How can a helical binder grip a site where oily, aromatic side chains lie beside a cluster of arginines? It has to cover nonpolar surface while accommodating positive charge. The target here is a luciferase domain-containing protein from unclassified Candidatus Rokubacteria, and the binder has 94 residues.

Target sequence: MAARLNEALGGWSGVRITPMFGRWGYFVGETLFACFPLKEKERDLWIRLSTDDQARALRGGRIRPHRRFARRGWVELDVEAPEDVSRALAWLRRAHALASRTARIDEHKEA

Starting binder: MSEFEERIRRRVEFVLDKVAEDPDNKEAIREAIDELEELLERLERRGGSSEHLINVVELILMLLYEFQGSPARAEYVREAIRKLKRRLEALERQ

Folding the sequences together gives this model.
């Protein structure tokens, strides 16, 4: 499943994919917006959403609040099959958009 | 960076140094997580232009959480901490 996620996300604007201590990290600039386990036994995709998007994601019942970072907009989604990747992409696009706004803020502050 | 944010940044750096001293110490990692979670809450309550420091502290917490659940070799932990400290130092120049 990681290979499918990497292929799908790799074409998105500004996305860097790099290993990060047991997970693939999906970044725009220095902003992490998702991560997925390297270990084949683990299936929990973490996605960072705005507060509003998190509330919508959680209403569906297939997505759960992140065990530690829920207050910061993070959710967990199990990705075990290709259709799980397809369902995750809608939320990943929203996470990517949020991270892209943050990355633009970083560039302005550093300038 | 504000004086408030700079104090938190330095505290985060100190916590990372403590972890690097004994990366196999699960109790020390747990204590670091607890302290960093408290610091993150303080940053979030403050609001304003703390977003980049918040993002770095969040990344550190994700790393420590992974180390707590699956202890890594000490050399991996130290290398990870070195990288995170560079991210933290980059914020100082803003």
């Amino acid at each position: 499943m990681a290979a499918r996620l990497n292929e799908a996300l790799g074409g998105w604007s500004g996305v860097r994919i790099t290993p990060m201590f047991g997970r693939w990290g999906y970044f725009v600039g220095e902003t992490l917006f998702a991560c997925f386990p390297l270990k084949e036994k683990e299936r929990d995709l973490w996605i960072r959403l705005s507060t509003d998007d998190q509330a919508r994601a959680l209403r569906g019942g297939r997505i759960r609040p992140h065990r530690r970072f829920a207050r910061r907009g993070w959710v967990e989604l199990d990705v075990e099959a290709p259709e799980d990747v397809s369902r995750a992409l809608a939320w990943l696009r929203r996470a990517h958009a949020l991270a892209s706004r943050t990355a633009r803020i970083d560039e302005h502050k550093e300038a | 960076m504000s004086e408030f944010e700079e104090r938190i940044r330095r505290r985060v750096e100190f916590v990372l140094d403590k972890v690097a001293e004994d990366p196999d110490n699960k109790e020390a990692i747990r204590e670091a997580i607890d302290e960093l979670e408290e610091l993150l809450e303080r940053l979030e309550r403050r609001g304003g232009s703390s977003e980049h420091l918040i993002n770095v502290v969040e990344l550190i917490l994700m790393l420590l959480y992974e180390f707590q659940g699956s202890p890594a070799r000490a050399e991996y932990v130290r290398e990870a901490i070195r990288k995170l400290k560079r991210r933290l130092e980059a914020l100082e120049r803003q």

All structures and changes in binding described here come from computation, not experiment. Each step makes replacements in the template, the best binder so far.

## Step 1: Position 52

What does H52->R do on the binder's third helix?

Prediction: It is harmless, and the template stays. Histidine hydrogen-bonds to target D106 and lies against K109. Arginine still touches D106 and forms a salt bridge with target E110, apparently an even trade.

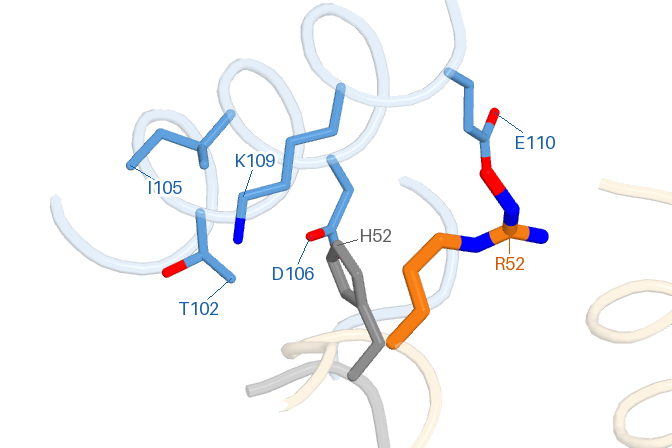
H52->R near target D106, K109 and E110, with the old side chain gray, the new one orange and target residues blue. Dashes in these pictures mark polar contacts in a single prediction; the text follows the consensus of the predictions, so the two can differ.

## Step 2: Positions 40, 54 and 61

How do L40->Y, I54->S and L61->P fare together?

Prediction: They rank far lower and are dropped. Binder L40 and I54 rested against target R72, and L61 against F69. The variant has no reliable placement. Proline may disrupt the third helix, though its effect is not isolated.

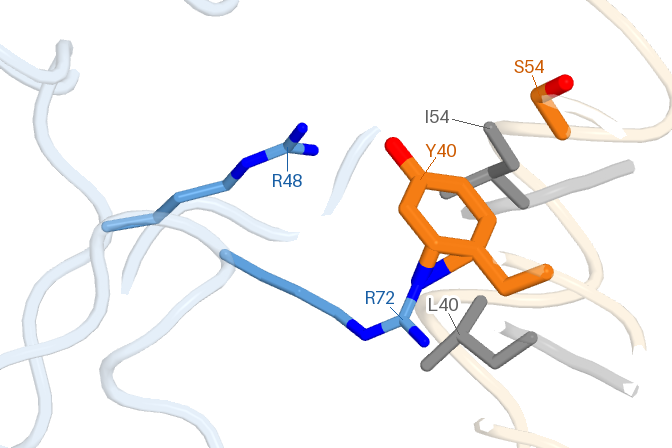
L40->Y and I54->S near target R48 and R72.

## Step 3: Positions 37, 51 and 58

What follows from E37->R, E51->K and E58->D?

Prediction: The complex is greatly destabilized, so the template stands. These glutamates paired with target R68, R48 and R72, respectively. Reversing two charges and shortening the third side chain plausibly spoils that match, although the new arrangement is uncertain.

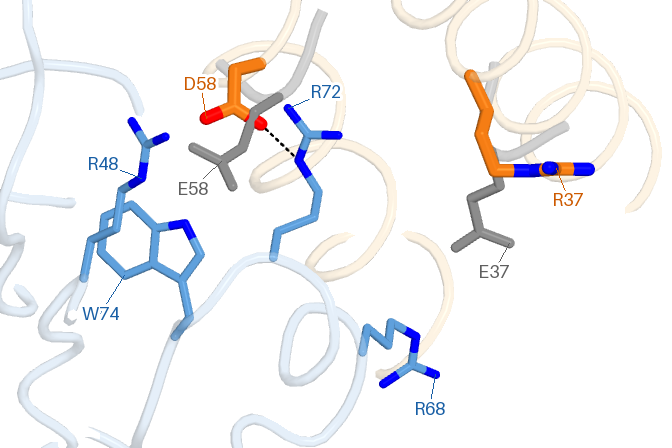
E58->D and E37->R with target R48, R68, R72 and W74.

## Step 4: Positions 65 and 70

What about Y65->R with S70->E?

Prediction: The pair ranks lower and is discarded. Binder Y65 lay against target R67 and R68, while S70, in a loop, only grazed target K39. Another arginine there could be repelled, but no dependable structure supports that guess.

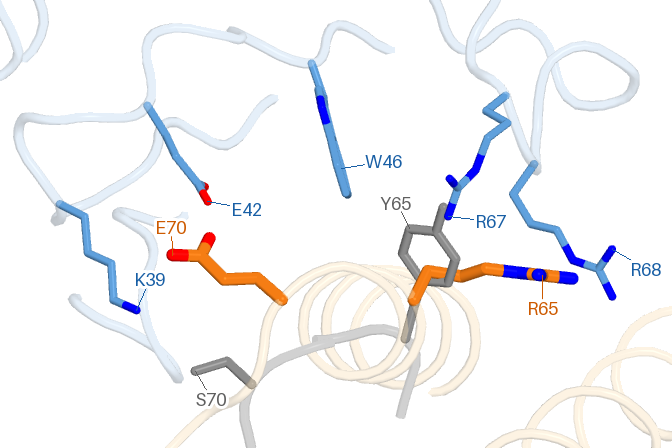
Y65->R and S70->E near target K39, R67 and R68.

## Step 5: Positions 58, 62 and 66

How does the binder respond to E58->M, M62->A and E66->Y?

Prediction: It is expected to bind more weakly, and none is kept. Binder E58 and E66 paired with target R72 and R23, while M62 nestled among target L32, W46, F69 and W74. Losing charge pairs or nonpolar bulk could each matter; the variant's position is unresolved.

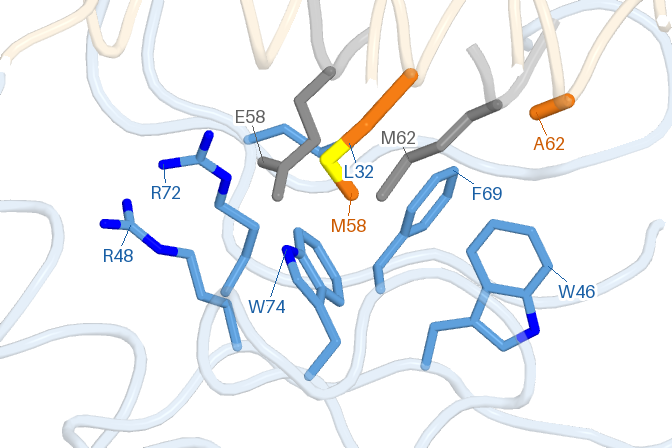
M62->A and E58->M with target L32, W46, F69, R72 and W74.

## Step 6: Positions 37 and 65

What happens with E37->I and Y65->H?

Prediction: The combination is harmful and is set aside. Isoleucine cannot keep the salt bridge to target R68, and histidine offers R67 and R68 a smaller ring. Either may contribute, as the model gives no clear docking.

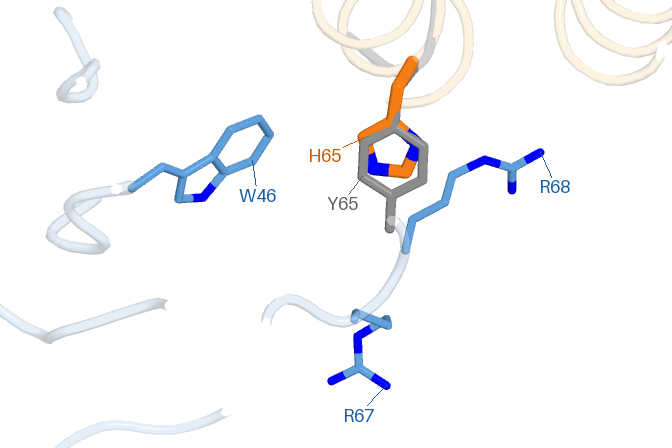
Y65->H beside target W46, R67 and R68.

## Step 7: Position 62

What is the effect of M62->E alone?

Prediction: It strongly destabilizes the complex and is rejected. Methionine occupied the pocket lined by target L32, W46, F69 and W74. No trustworthy structure emerges, but burying a carboxylate among those nonpolar groups is probably costly.

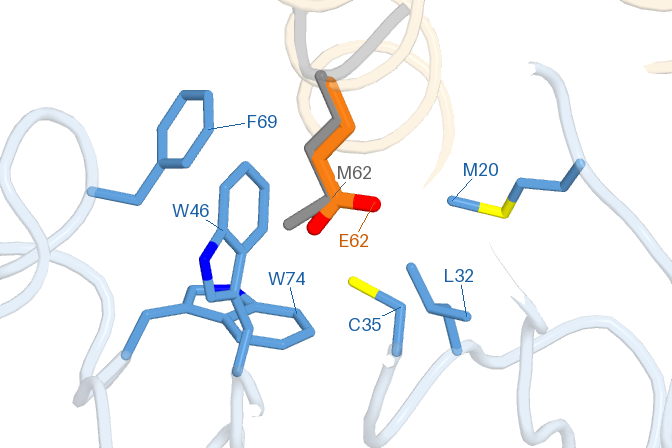
M62->E, overlaid on the template's pose, amid target L32, W46, F69 and W74.

## Step 8: Position 54

Where does I54->A rank?

Prediction: It ranks higher and becomes the template. Isoleucine pressed on target R72, which alanine only brushes. Binder N55 now hydrogen-bonds to R72 and E58 reaches target F69, although binder E41 loses its salt bridge to target R71. The smaller residue may give R72 room to settle.

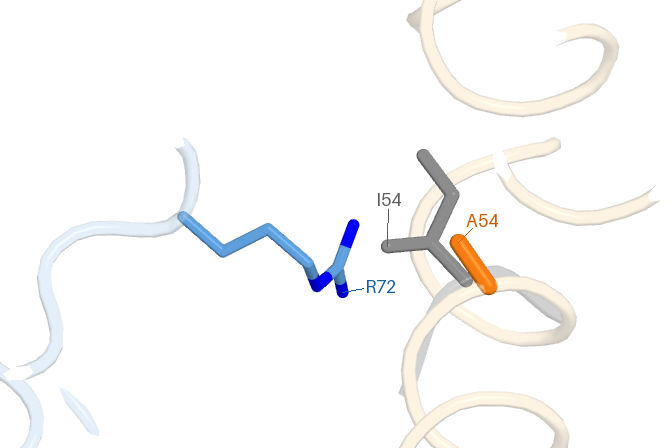
I54->A next to target R72.

## Step 9: Position 66

What does E66->Y do by itself?

Prediction: It stabilizes the complex and is carried forward. In this template the glutamate scarcely reaches target F21 and G22. Tyrosine lies against both, probably covering that loop better, though binder A80 loses touch with F21. Step 5's loss therefore likely came from the accompanying replacements.

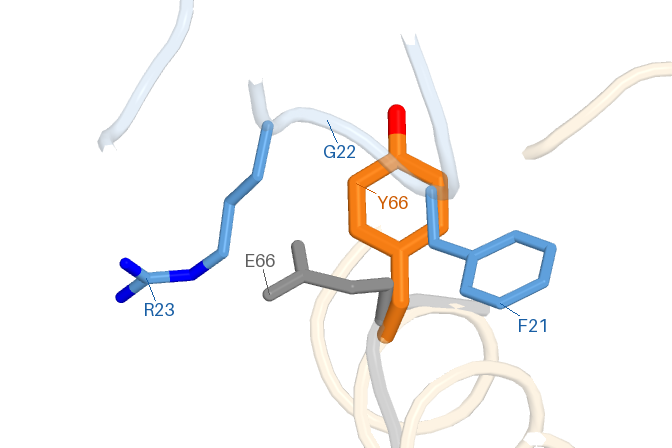
E66->Y by target F21, G22 and R23.

## Step 10: Positions 41, 59 and 63

How do E41->L, L59->K and L63->A work out?

Prediction: Together they are helpful, and all enter the template. Leucine 41 rests on target R71, which glutamate hardly touched. Position 59 moves its contact from target L32 to F27. Alanine 63 still meets target F21, now joined by binder F67 and L84, perhaps because there is more room. Credit cannot be divided here.

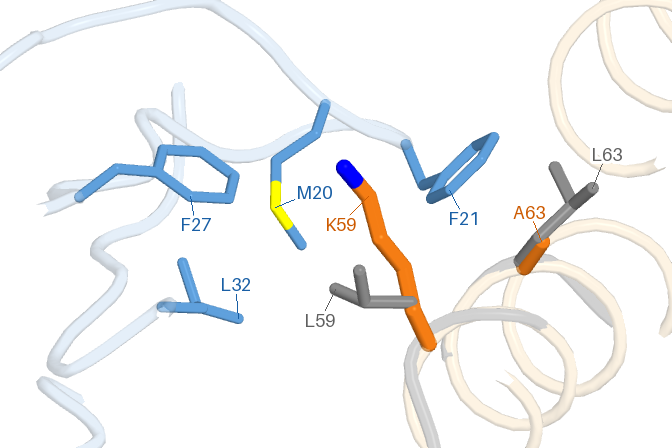
L59->K and L63->A with target M20, F21, F27 and L32.

## Step 11: Positions 37 and 62

What comes of E37->S with M62->F?

Prediction: This variant ranks far lower and goes no further. Neither residue at binder position 37 holds a steady contact. Phenylalanine keeps methionine's partners and adds target M20 and C35, while binder E58 loses target F69. The rigid ring may crowd the pocket, though it is not tested alone.

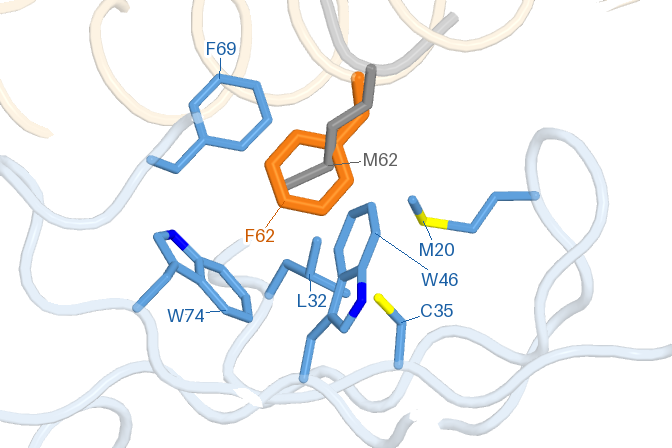
M62->F among target M20, L32, C35, W46, F69 and W74.

## Step 12: Positions 52 and 59

How does the template take H52->K and K59->L?

Prediction: Weaker binding is expected, so both are dropped. Lysine 52 loses histidine's hydrogen bonds to target D106 and K109. Leucine 59 touches target M20 and F21 as well as F27, but the binder shifts and L41 and E44 let go of target R71. The added nonpolar contact apparently does not compensate.

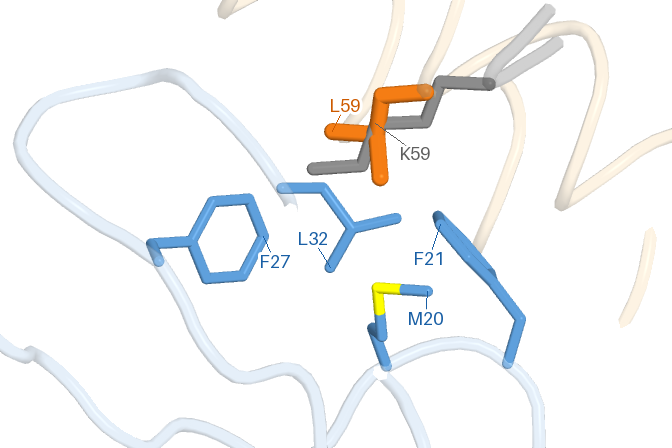
K59->L near target M20, F21, F27 and L32.

## Step 13: Position 52

What does H52->R do in the present template?

Prediction: The ranking is essentially unchanged, and histidine stays. Arginine trades hydrogen bonds to target D106 and K109 for packing against D106 and a salt bridge with E110. Binder Y76 also hydrogen-bonds to the backbone of target F21, without evident net benefit.

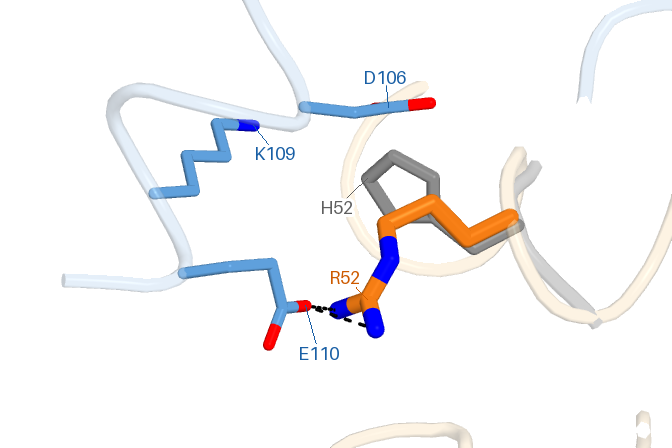
H52->R with target D106, K109 and E110.

## Step 14: Positions 51 and 87

What results from E51->M and R87->K?

Prediction: The binder is expected to bind more tightly, and both are adopted. Position 51 gives up salt bridges to target R48 and R72 to rest on T102, while position 87 releases target E30. The binder shifts: its D34 pairs with target R68 and E37 meets F69 and R72, while L41 and E44 leave R71. This reseating may explain the gain, which cannot be assigned to either replacement.

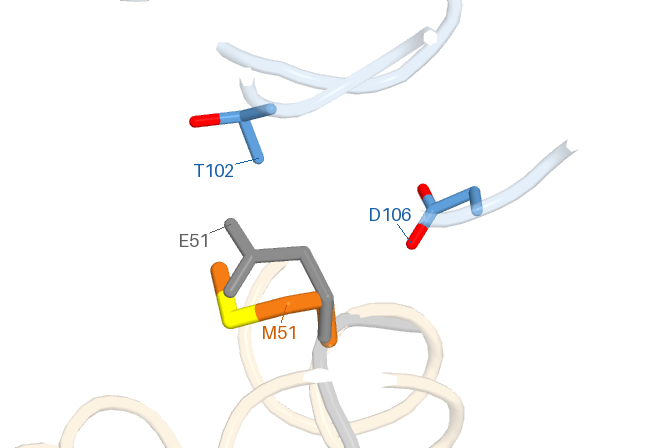
E51->M near target T102 and D106, with the earlier binder overlaid on the new pose.

## Step 15: Position 51

How does M51->Y compare?

Prediction: It is neutral, and methionine remains. Tyrosine keeps target T102 and adds D106, while binder E37 loses its packing against target R72. This spot seems to accept either uncharged side chain.

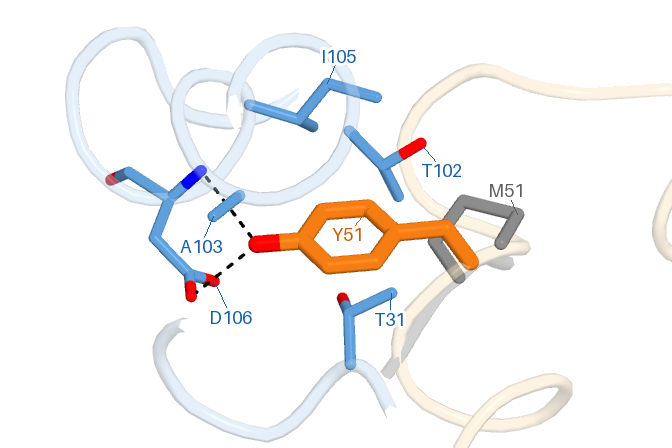
M51->Y beside target T102 and D106.

## Step 16: Position 36

What does L36->E do on the second helix?

Prediction: It is harmless but not retained. Neither side chain makes lasting contact with the target, which probably explains the indifference.

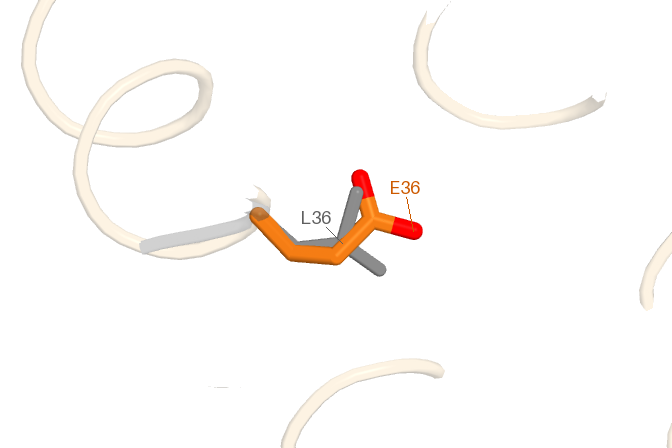
L36->E, with no target residue close enough to draw.

## What this target wants

The best design is the step 14 template, carrying E41->L, E51->M, I54->A, L59->K, L63->A, E66->Y and R87->K. It ranks far above the start, with a confidently predicted interface.

Final binder: MSEFEERIRRRVEFVLDKVAEDPDNKEAIREAIDELEELLLRLERRGGSSMHLANVVEKILMALYYFQGSPARAEYVREAIRKLKRKLEALERQ

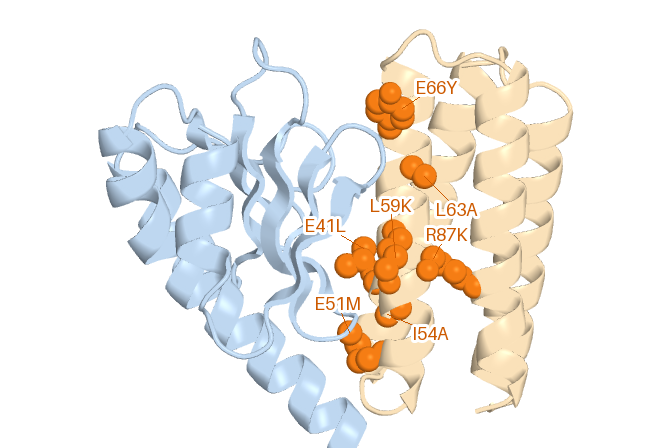
The final complex, with the target pale blue, the binder pale orange and side chains that differ from the start as orange spheres.

The predictions favor a flexible, nonpolar methionine at binder position 62, in the pocket of target M20, L32, W46, F69 and W74. Binder L61 and Y65 add cover over target F69, while Y66, A63, F67 and L84 surround target F21. Tyrosine at 66 and a small alanine at 54 each help on their own.

Around this core, the favored design sets acidic D34, E37, E38, E44 and E58 against target R48, R68, R71 and R72. Binder K59 rests on target F27 and pairs with E30. At the edge, position 51 accepts methionine or tyrosine, and 52 histidine or arginine.

The clearest thing to avoid is an acidic residue at 62. Combined replacements also caution against alanine or phenylalanine there, proline within the third helix, and positive charges facing the target's arginines.